# Mutations in a minibinder for Nocardia RNA polymerase subunit beta

The target is DNA-directed RNA polymerase subunit beta from Nocardia.

Target sequence: MSVVNAALGRCHYYRTVCALPCHIDDAGRIAVVVGGSLRAVTVPEPLGQQMRETLSTRSLVGPIVWHRSRRYTFLTGYSPEAEDNSLYASVLLGTNSQIVPPLGTVALPSPGDTDTFRRWIHPARDGFRPSLTTVLDTLLECAR

Starting binder: SIIKKLKKAFKEVLKKVDDEDDKKEFTKMFNKFIKLIKKSGGKISLQDAYFELTHNEDFPEPAADLLYKVILKVNQ

The two are predicted to dock like this:
């Protein structure tokens, strides 16, 4: 089975089992598009590790991607009030972190990837995602 | 223009990089960063363009760190 066919199968699994609206981009990567019920928060790896531990303790951990840039991206649900909260904006800037803007994309692990480019810190296995507010409040807590 | 400021800052940061592979990755990342800004017609913020590259592309941490330094120079 070719790498392209395996990526299509993985993309189909993400769409149908994990409720992740993904496609294969021009570079052959599987990418999810932020918008609608899907949001995302990208943070530096050390902060992401603390957030993962906190969310896990509370049974609220969802899908988390590690990127070669040494960042975690948390895939979340939607919370409209969180996007305009000035408290979040200040802490996000101060921690080199971001709410991925609408129509932004996040590359997901694919069969052609090695652990060198991207991998799941916590894999998507079903449609569960913590709310954007839950993840941002966890970020605030971990950043103190 | 913002593109001119970014290119100036890029050259200043690049001069301090010794490792040839780091130079190559940083340059590739910078070129895509400029393309994103131009494609947006200047509507995407420098921070949004930076983060897009860090979570959607394959660039390594040294390149991302160097690009962040470019952004800091321009914002000062």
């Amino acid at each position: 089975m070719s790498v392209v066919n395996a990526a299509l199968g993985r993309c189909h699994y993400y769409r149908t089992v994990c409720a992740l609206p993904c496609h294969i981009d021009d570079a052959g990567r599987i990418a999810v598009v932020v918008g609608g019920s899907l949001r995302a928060v990208t943070v530096p790896e050390p902060l992401g590790q603390q957030m993962r531990e906190t969310l896990s303790t509370r049974s609220l951990v969802g899908p988390i991607v590690w990127h070669r840039s040494r960042r975690y991206t948390f895939l979340t649900g939607y919370s409209p009030e969180a996007e305009d909260n000035s408290l979040y904006a200040s802490v996000l800037l101060g921690t080199n972190s971001q709410i991925v803007p609408p129509l932004g994309t996040v590359a997901l692990p694919s069969p052609g990837d090695t652990d060198t480019f991207r991998r799941w810190i916590h894999p998507a296995r079903d449609g569960f995602r913590p709310s954007l507010t839950t993840v941002l409040d966890t970020l605030l807590e971990c950043a103190r | 223009s913002i593109i001119k400021k970014l290119k100036k800052a890029f050259k200043e940061v690049l001069k301090k990089v010794d490792d040839e592979d780091d130079k190559k990755e940083f340059t590739k990342m910078f070129n895509k960063f400029i393309k994103l800004i131009k494609k947006s017609g200047g509507k995407i913020s420098l921070q949004d363009a930076y983060f897009e590259l860090t979570h959607n592309e394959d660039f390594p941490e040294p390149a991302a760190d160097l690009l962040y330094k470019v952004i800091l120079k321009v914002n000062q």

All structures and binding outcomes here are computer predictions, not measurements.

## Phe51His + Glu52Phe + His55Met + Glu61Trp

What do these four mutations in binder helices 3 and 4 do?

Prediction: Computed binding goes down from the starting baseline. The variant cannot be placed reliably. Possible causes include losing the side-chain hydrogen bonds from Glu52 and His55 to target Thr105.

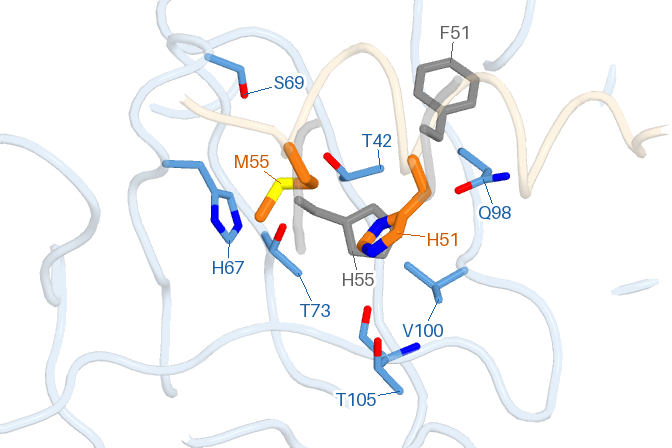
His55Met and Phe51His overlaid on the baseline pose near target Thr42, His67 and Gln98, with old side chains gray, new ones orange and target residues blue. The close-ups each come from a single predicted structure, whose polar contacts are dashed; a bond that most other predictions lack is treated as absent in the text.

## Asn56Gly

What if the last residue of helix 3 loses its side chain?

Prediction: The modelled interface deteriorates. Asn56 hydrogen-bonds to target Thr105 and the Ala107 backbone through a side chain that glycine lacks. The new binding position is uncertain.

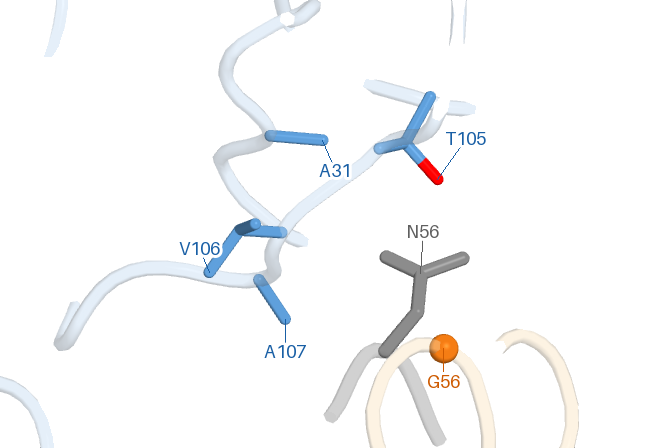
Asn56Gly beside target Thr105, Val106 and Ala107.

## Phe51Glu + Asp58Glu

How do glutamates fare in helix 3 and the following loop?

Prediction: Computed binding drops sharply, with no dependable pose. Glu51 puts charge where a ring lay against target Arg71 and residues 96–98. The longer Glu58 may disturb aspartate's salt bridges to target Arg29 and Arg118.

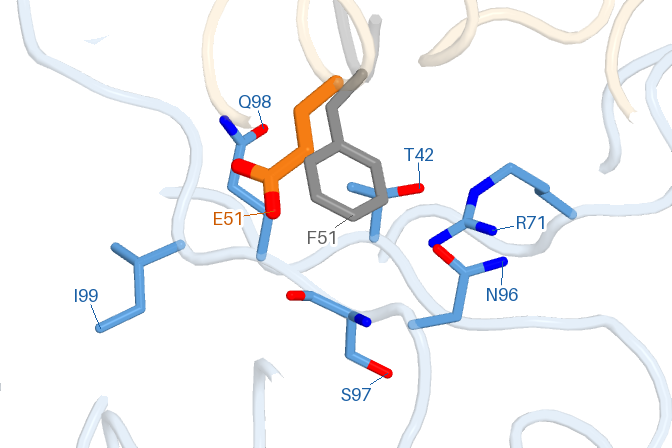
Phe51Glu overlaid on the baseline pose near target Arg71, Asn96 and Gln98.

## His55Asn + Asn56Gly + Glu61Gly + Asn75Leu

What comes of three smaller residues and a leucine late in helix 4?

Prediction: The modelled interface improves greatly, and this becomes the baseline. Asn55 keeps the backbone bond to target Ala107 and hydrogen-bonds to target Thr42 and Thr73, whose hydroxyls suit an amide. Gly61 retains the backbone bond to target Arg68, Gly56 only grazes the target, and Leu75 makes no lasting contact. Asn56Gly is unfavorable alone, so its companions apparently offset or alter its effect.

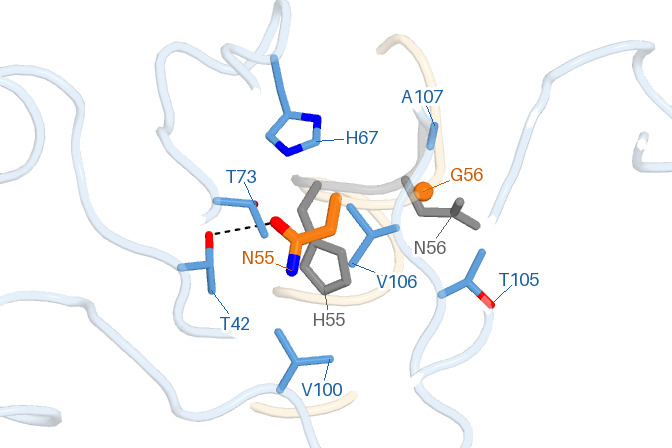
His55Asn and Asn56Gly near target Thr42, Thr73 and Ala107.

## Asn55Glu + Pro62Glu

What does negative charge do at these sites in helices 3 and 4?

Prediction: The pair is computed to be strongly unfavorable. Glu55 and Glu62 gain salt bridges to target Arg71 and Arg70, respectively, but the bond from position 55 to target Thr73 disappears. Confining a charge there may cost more than the bridges repay.

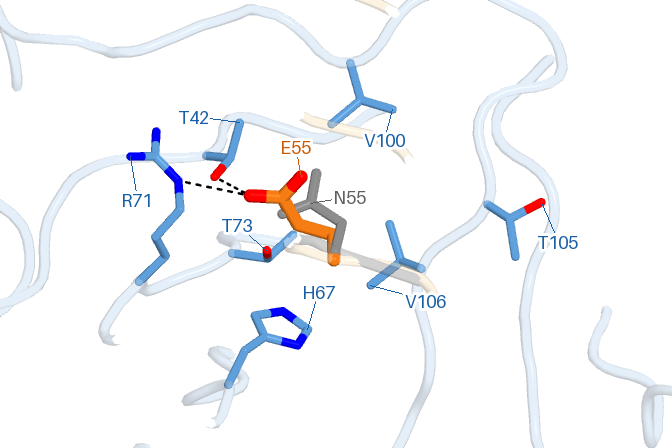
Asn55Glu among target Thr42, Arg71 and Thr73.

## Tyr50Glu + Tyr68Thr

What if helices 3 and 4 each give up a tyrosine?

Prediction: Computed binding goes far down. Thr68 hydrogen-bonds to target Arg71, whereas Tyr68 rested on target Asn96, and Glu50 hardly engages. Binder Phe51 also leaves Arg71, so lost packing may outweigh the new polar contacts.

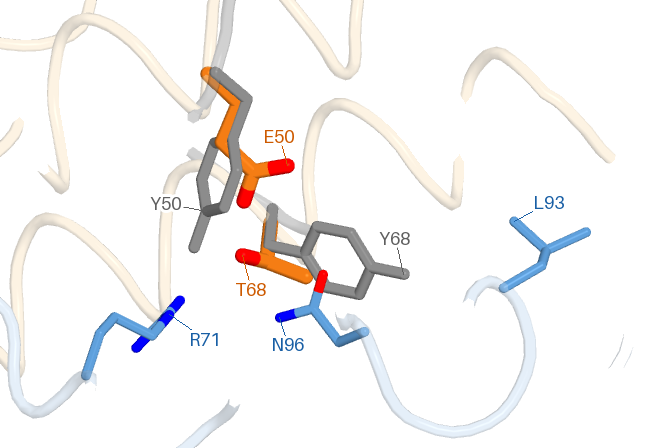
Tyr68Thr and Tyr50Glu near target Arg71, Leu93 and Asn96.

## Phe51Leu + Glu52Asn + Ala64Ile + Asp65Asn

How do an aliphatic residue and an amide in each of these helices fare?

Prediction: The modelled interface deteriorates markedly. The shorter Asn52 loses glutamate's hydrogen bonds to target Thr105, a plausible cause. Leu51 trades target Arg71 and Ser97 for Val100, Ile64 meets target Ser69, and Asn65 stays peripheral.

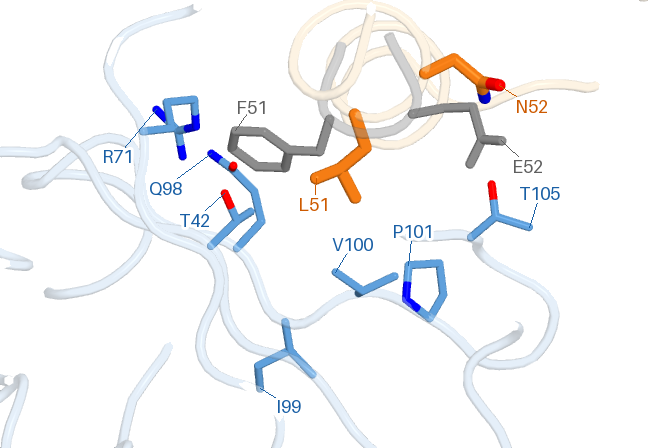
Phe51Leu and Glu52Asn near target Gln98, Val100 and Thr105.

## Glu52Gln

What happens when this helix 3 acid becomes an amide of equal length?

Prediction: Computed binding goes up, and Gln52 joins the baseline. Both hydrogen bonds to target Thr105 persist. Glutamine can donate as well as accept, which may suit that threonine better. Elsewhere, binder Phe51 regains target Asn96, while binder Asn55 loses target Thr73 and Val106.

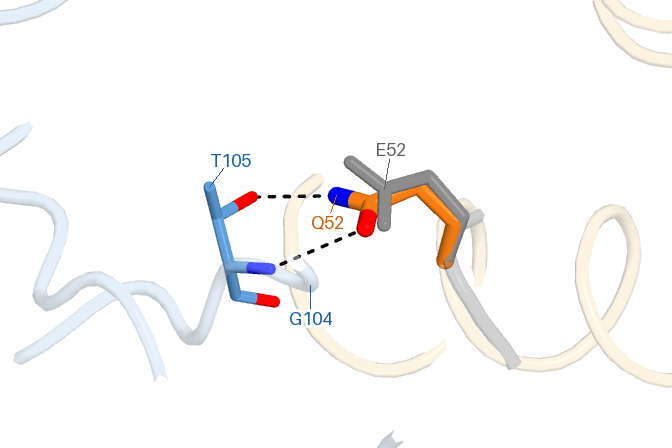
Glu52Gln beside target Gly104 and Thr105.

## Asp58Tyr

What does an aromatic ring do at this binder loop position?

Prediction: It is computed to be highly unfavorable, leaving no trustworthy pose. Asp58 pairs with target Arg29 and Arg118 and lies against Phe117. Bulky, neutral tyrosine cannot form those salt bridges, which probably explains the loss.

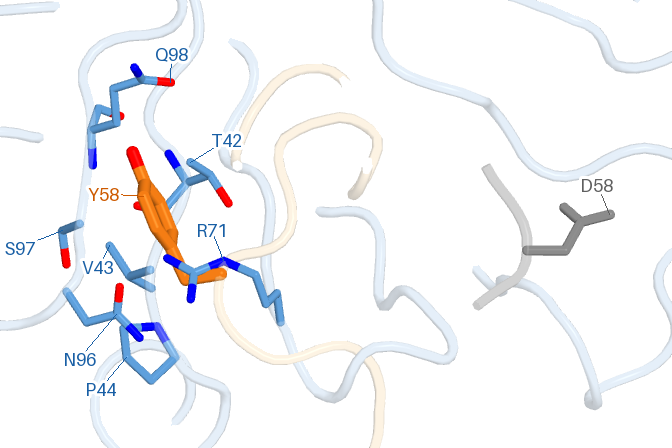
Asp58Tyr overlaid on the baseline pose, with target Thr42, Arg71 and Gln98 drawn.

## Pro60Glu

What if the loop's proline becomes an acid?

Prediction: The modelled interface deteriorates. Glu60 keeps proline's contact with target Arg68 and adds a salt bridge, but binder Glu57 loses its bridge to target Arg29. Proline's rigidity may help shape the loop.

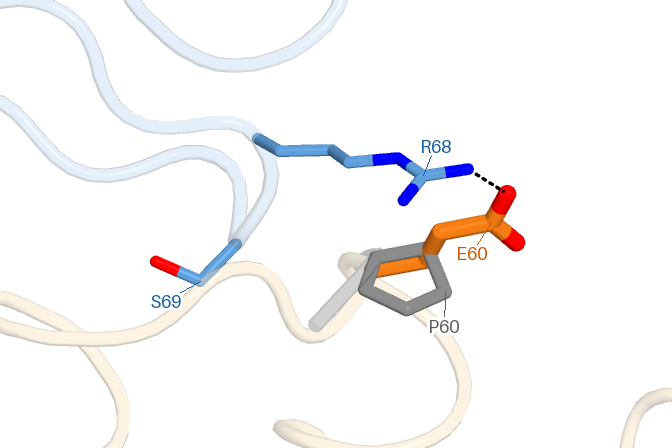
Pro60Glu beside target Arg68 and Ser69.

## Asp65Phe

How does a large hydrophobic residue fare here in helix 4?

Prediction: Computed binding falls steeply, and the binder's placement is unresolved. Asp65 only brushes target Arg70, so its contacts do not explain the result.

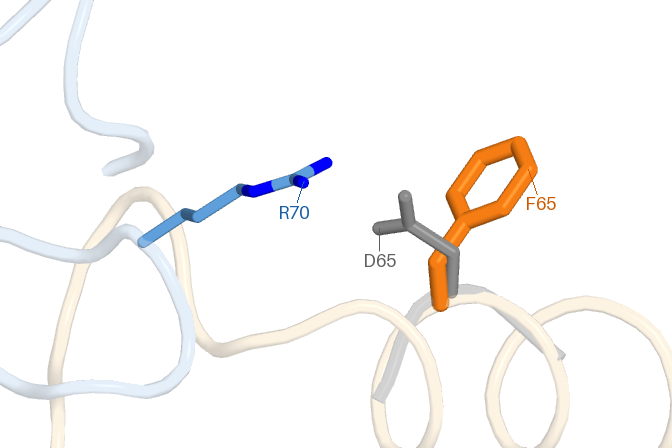
Asp65Phe overlaid on the baseline pose near target Arg70.

## Thr54Tyr + Gly61Glu

What do larger residues on either side of the loop do?

Prediction: The pair is computed to be very unfavorable, and no reliable complex emerges. Thr54 nestles against target Ser69 and Arg71, where tyrosine may be too large. Glu61 restores the starting residue, and its share of the loss is unknown.

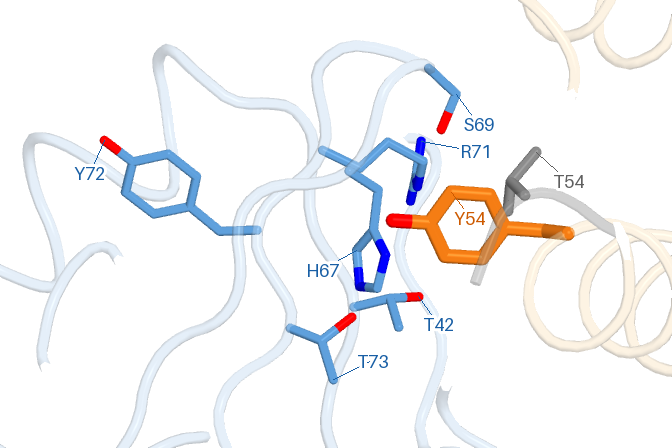
Thr54Tyr near target His67, Ser69 and Arg71.

## Asp48Asn + Gln52Arg + Glu57Asp + Ala64Val

What follows from these mutations across helix 3, the loop and helix 4?

Prediction: Computed binding goes down. Arg52 loses the hydrogen bonds to target Thr105, and the shorter Asp57 loses the salt bridge to target Arg29. Either could contribute. Asn48 still bonds to target Gln98, and Val64 adds packing against target Ser69.

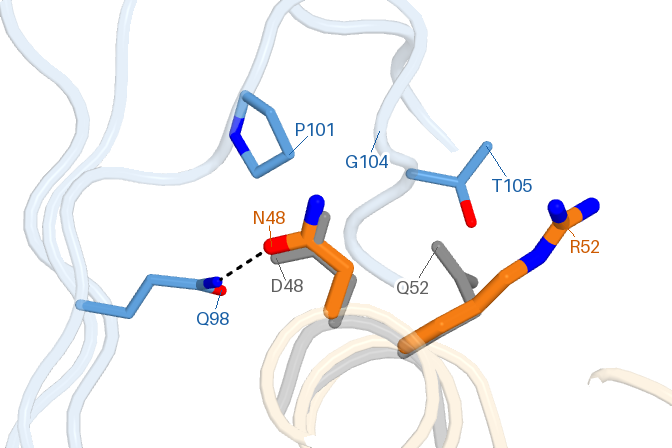
Asp48Asn and Gln52Arg near target Gln98, Pro101 and Thr105.

## Asn55Asp + Pro60Trp

How does an acid in helix 3 combine with tryptophan in the loop?

Prediction: The modelled interface deteriorates severely, with no clear binding position. Aspartate lacks the donor group that Asn55 can offer target Thr42, while tryptophan replaces the rigid proline against target Arg68. Both may matter.

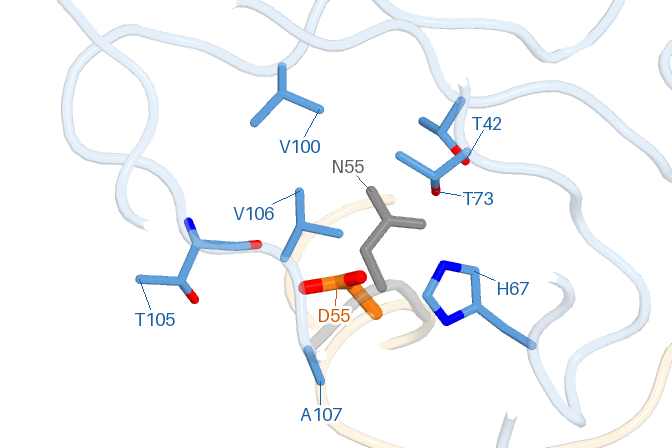
Asn55Asp among target Thr42, His67 and Ala107.

## Asn55His

What if position 55 alone returns to histidine?

Prediction: The reversal is computed to be unfavorable. His55 hydrogen-bonds to target Thr42 and Thr73 but lacks asparagine's backbone bonds to target His67 and Ala107. Binder Phe51 also changes partners, suggesting that the larger ring shifts helix 3.

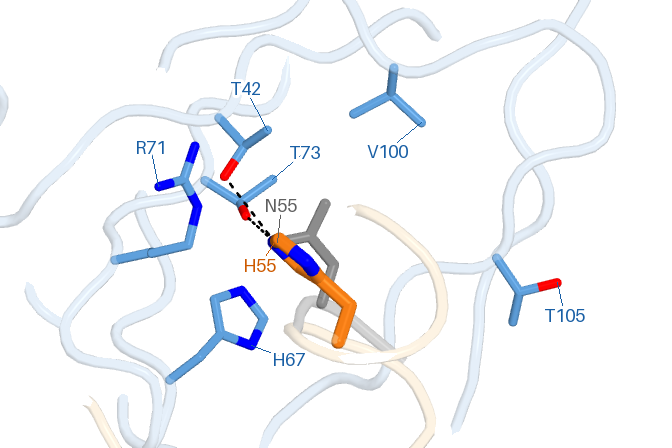
Asn55His among target Thr42, His67 and Thr73.

## Phe51Ala + Tyr68Asn

What if two aromatics in helices 3 and 4 become smaller residues?

Prediction: Computed binding goes up, and both mutations enter the baseline. Ala51 keeps only target Gln98 from phenylalanine's broad footprint, while Asn68 still meets target Asn96. Binder Tyr50 now packs against and hydrogen-bonds to Asn96, and binder Gln47 reaches Gln98. These gains may outweigh the lost links from binder Asp48 to target Gln98 and binder Glu57 to target Arg29.

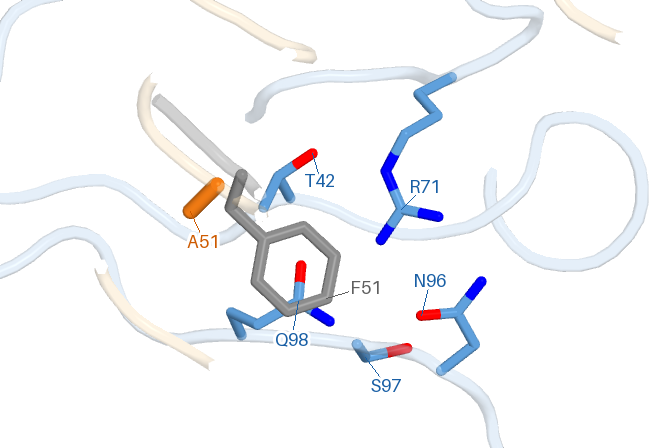
Phe51Ala near target Arg71, Asn96 and Gln98.

## Gln52Glu

What does restoring glutamate do in this version of helix 3?

Prediction: Computed binding plunges, and the pose becomes uncertain. Gln52 bonds to both the side chain and backbone of target Thr105. Glutamate made those bonds earlier, but both direct comparisons suggest that a neutral amide suits the site better.

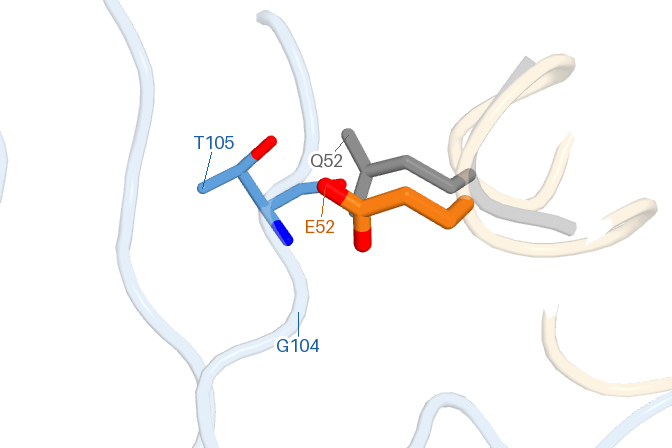
Gln52Glu overlaid on the baseline pose beside target Gly104 and Thr105.

## Tyr50Lys + Glu57Val

How do lysine in helix 3 and valine in the loop fare?

Prediction: They are computed to be strongly unfavorable, with no convincing placement. Lysine removes the ring that lies on target Asn96 and Gln98, a likely cost. Glu57 only skirts target Arg29 and Arg118, though its charge may still help.

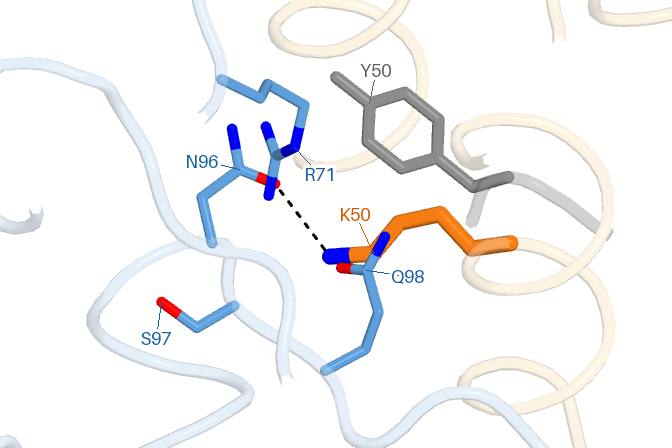
Tyr50Lys overlaid on the baseline pose near target Asn96 and Gln98.

## Glu57Arg + Pro62Ile

What comes of reversing a loop charge and replacing helix 4's proline?

Prediction: The modelled interface deteriorates greatly. Arg57 brings positive charge close to target Arg29, probably causing repulsion. Ile62 gives up most of proline's contact with target Arg70, and a new salt bridge from binder Asp65 to Arg70 does not compensate.

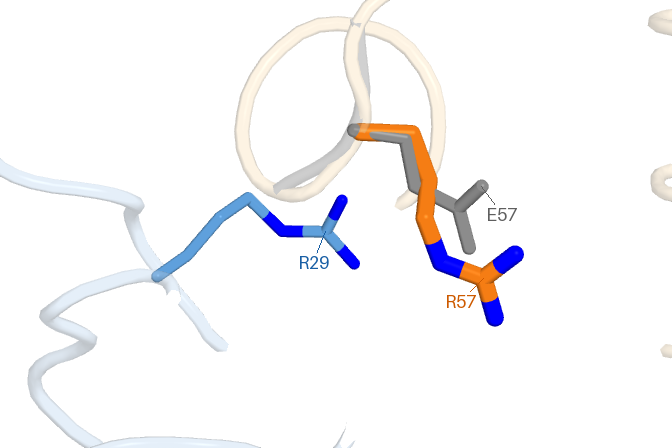
Glu57Arg beside target Arg29.

## The resulting design and what the predictions favor

The best design carries Phe51Ala + Glu52Gln + His55Asn + Asn56Gly + Glu61Gly + Tyr68Asn + Asn75Leu. Its predicted binding is greatly improved over the start, and its interface is modelled with confidence.

Final binder: SIIKKLKKAFKEVLKKVDDEDDKKEFTKMFNKFIKLIKKSGGKISLQDAYAQLTNGEDFPGPAADLLNKVILKVLQ

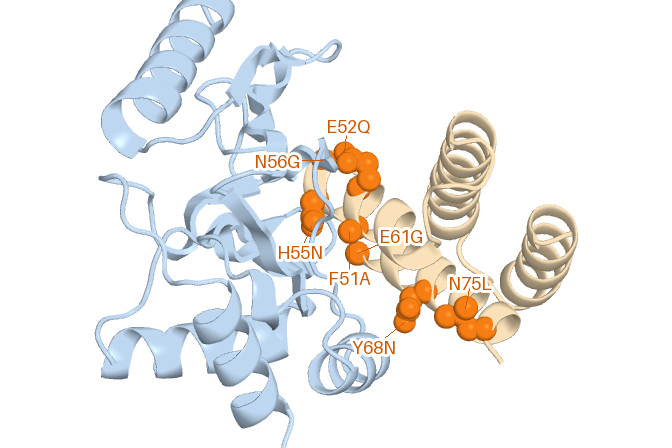
The final complex, with the target pale blue, the binder pale orange and side chains that differ from the start as orange spheres.

The predictions favor an interface carried by binder helix 3 and the following loop. The clearest preferences are glutamine at 52 for target Thr105, and compact asparagine at 55 for target Thr42, Thr73 and the nearby backbone. In the loop, they favor aspartate at 58 for target Arg29 and Arg118, and proline at 60 against target Arg68. Backbone bonds from binder positions 54, 58, 59 and 61 hold the target's Arg68–Ser69 loop.

Combined mutations give less direct support to tyrosine at 50 against target Asn96, threonine at 54 and proline at 62. Alanine at 51 is favored together with asparagine at 68, and the glycines at 56 and 61 are supported only as part of a set that includes Asn55.

The predictions argue against bulky aromatics at binder positions 58 and 65, glutamate at 52 and, more tentatively, acids at 55 or positive charge at 57. Although this target surface is rich in arginine, adding a salt bridge does not raise computed binding in the variants where existing hydrogen bonds, packing or charge pairs give way.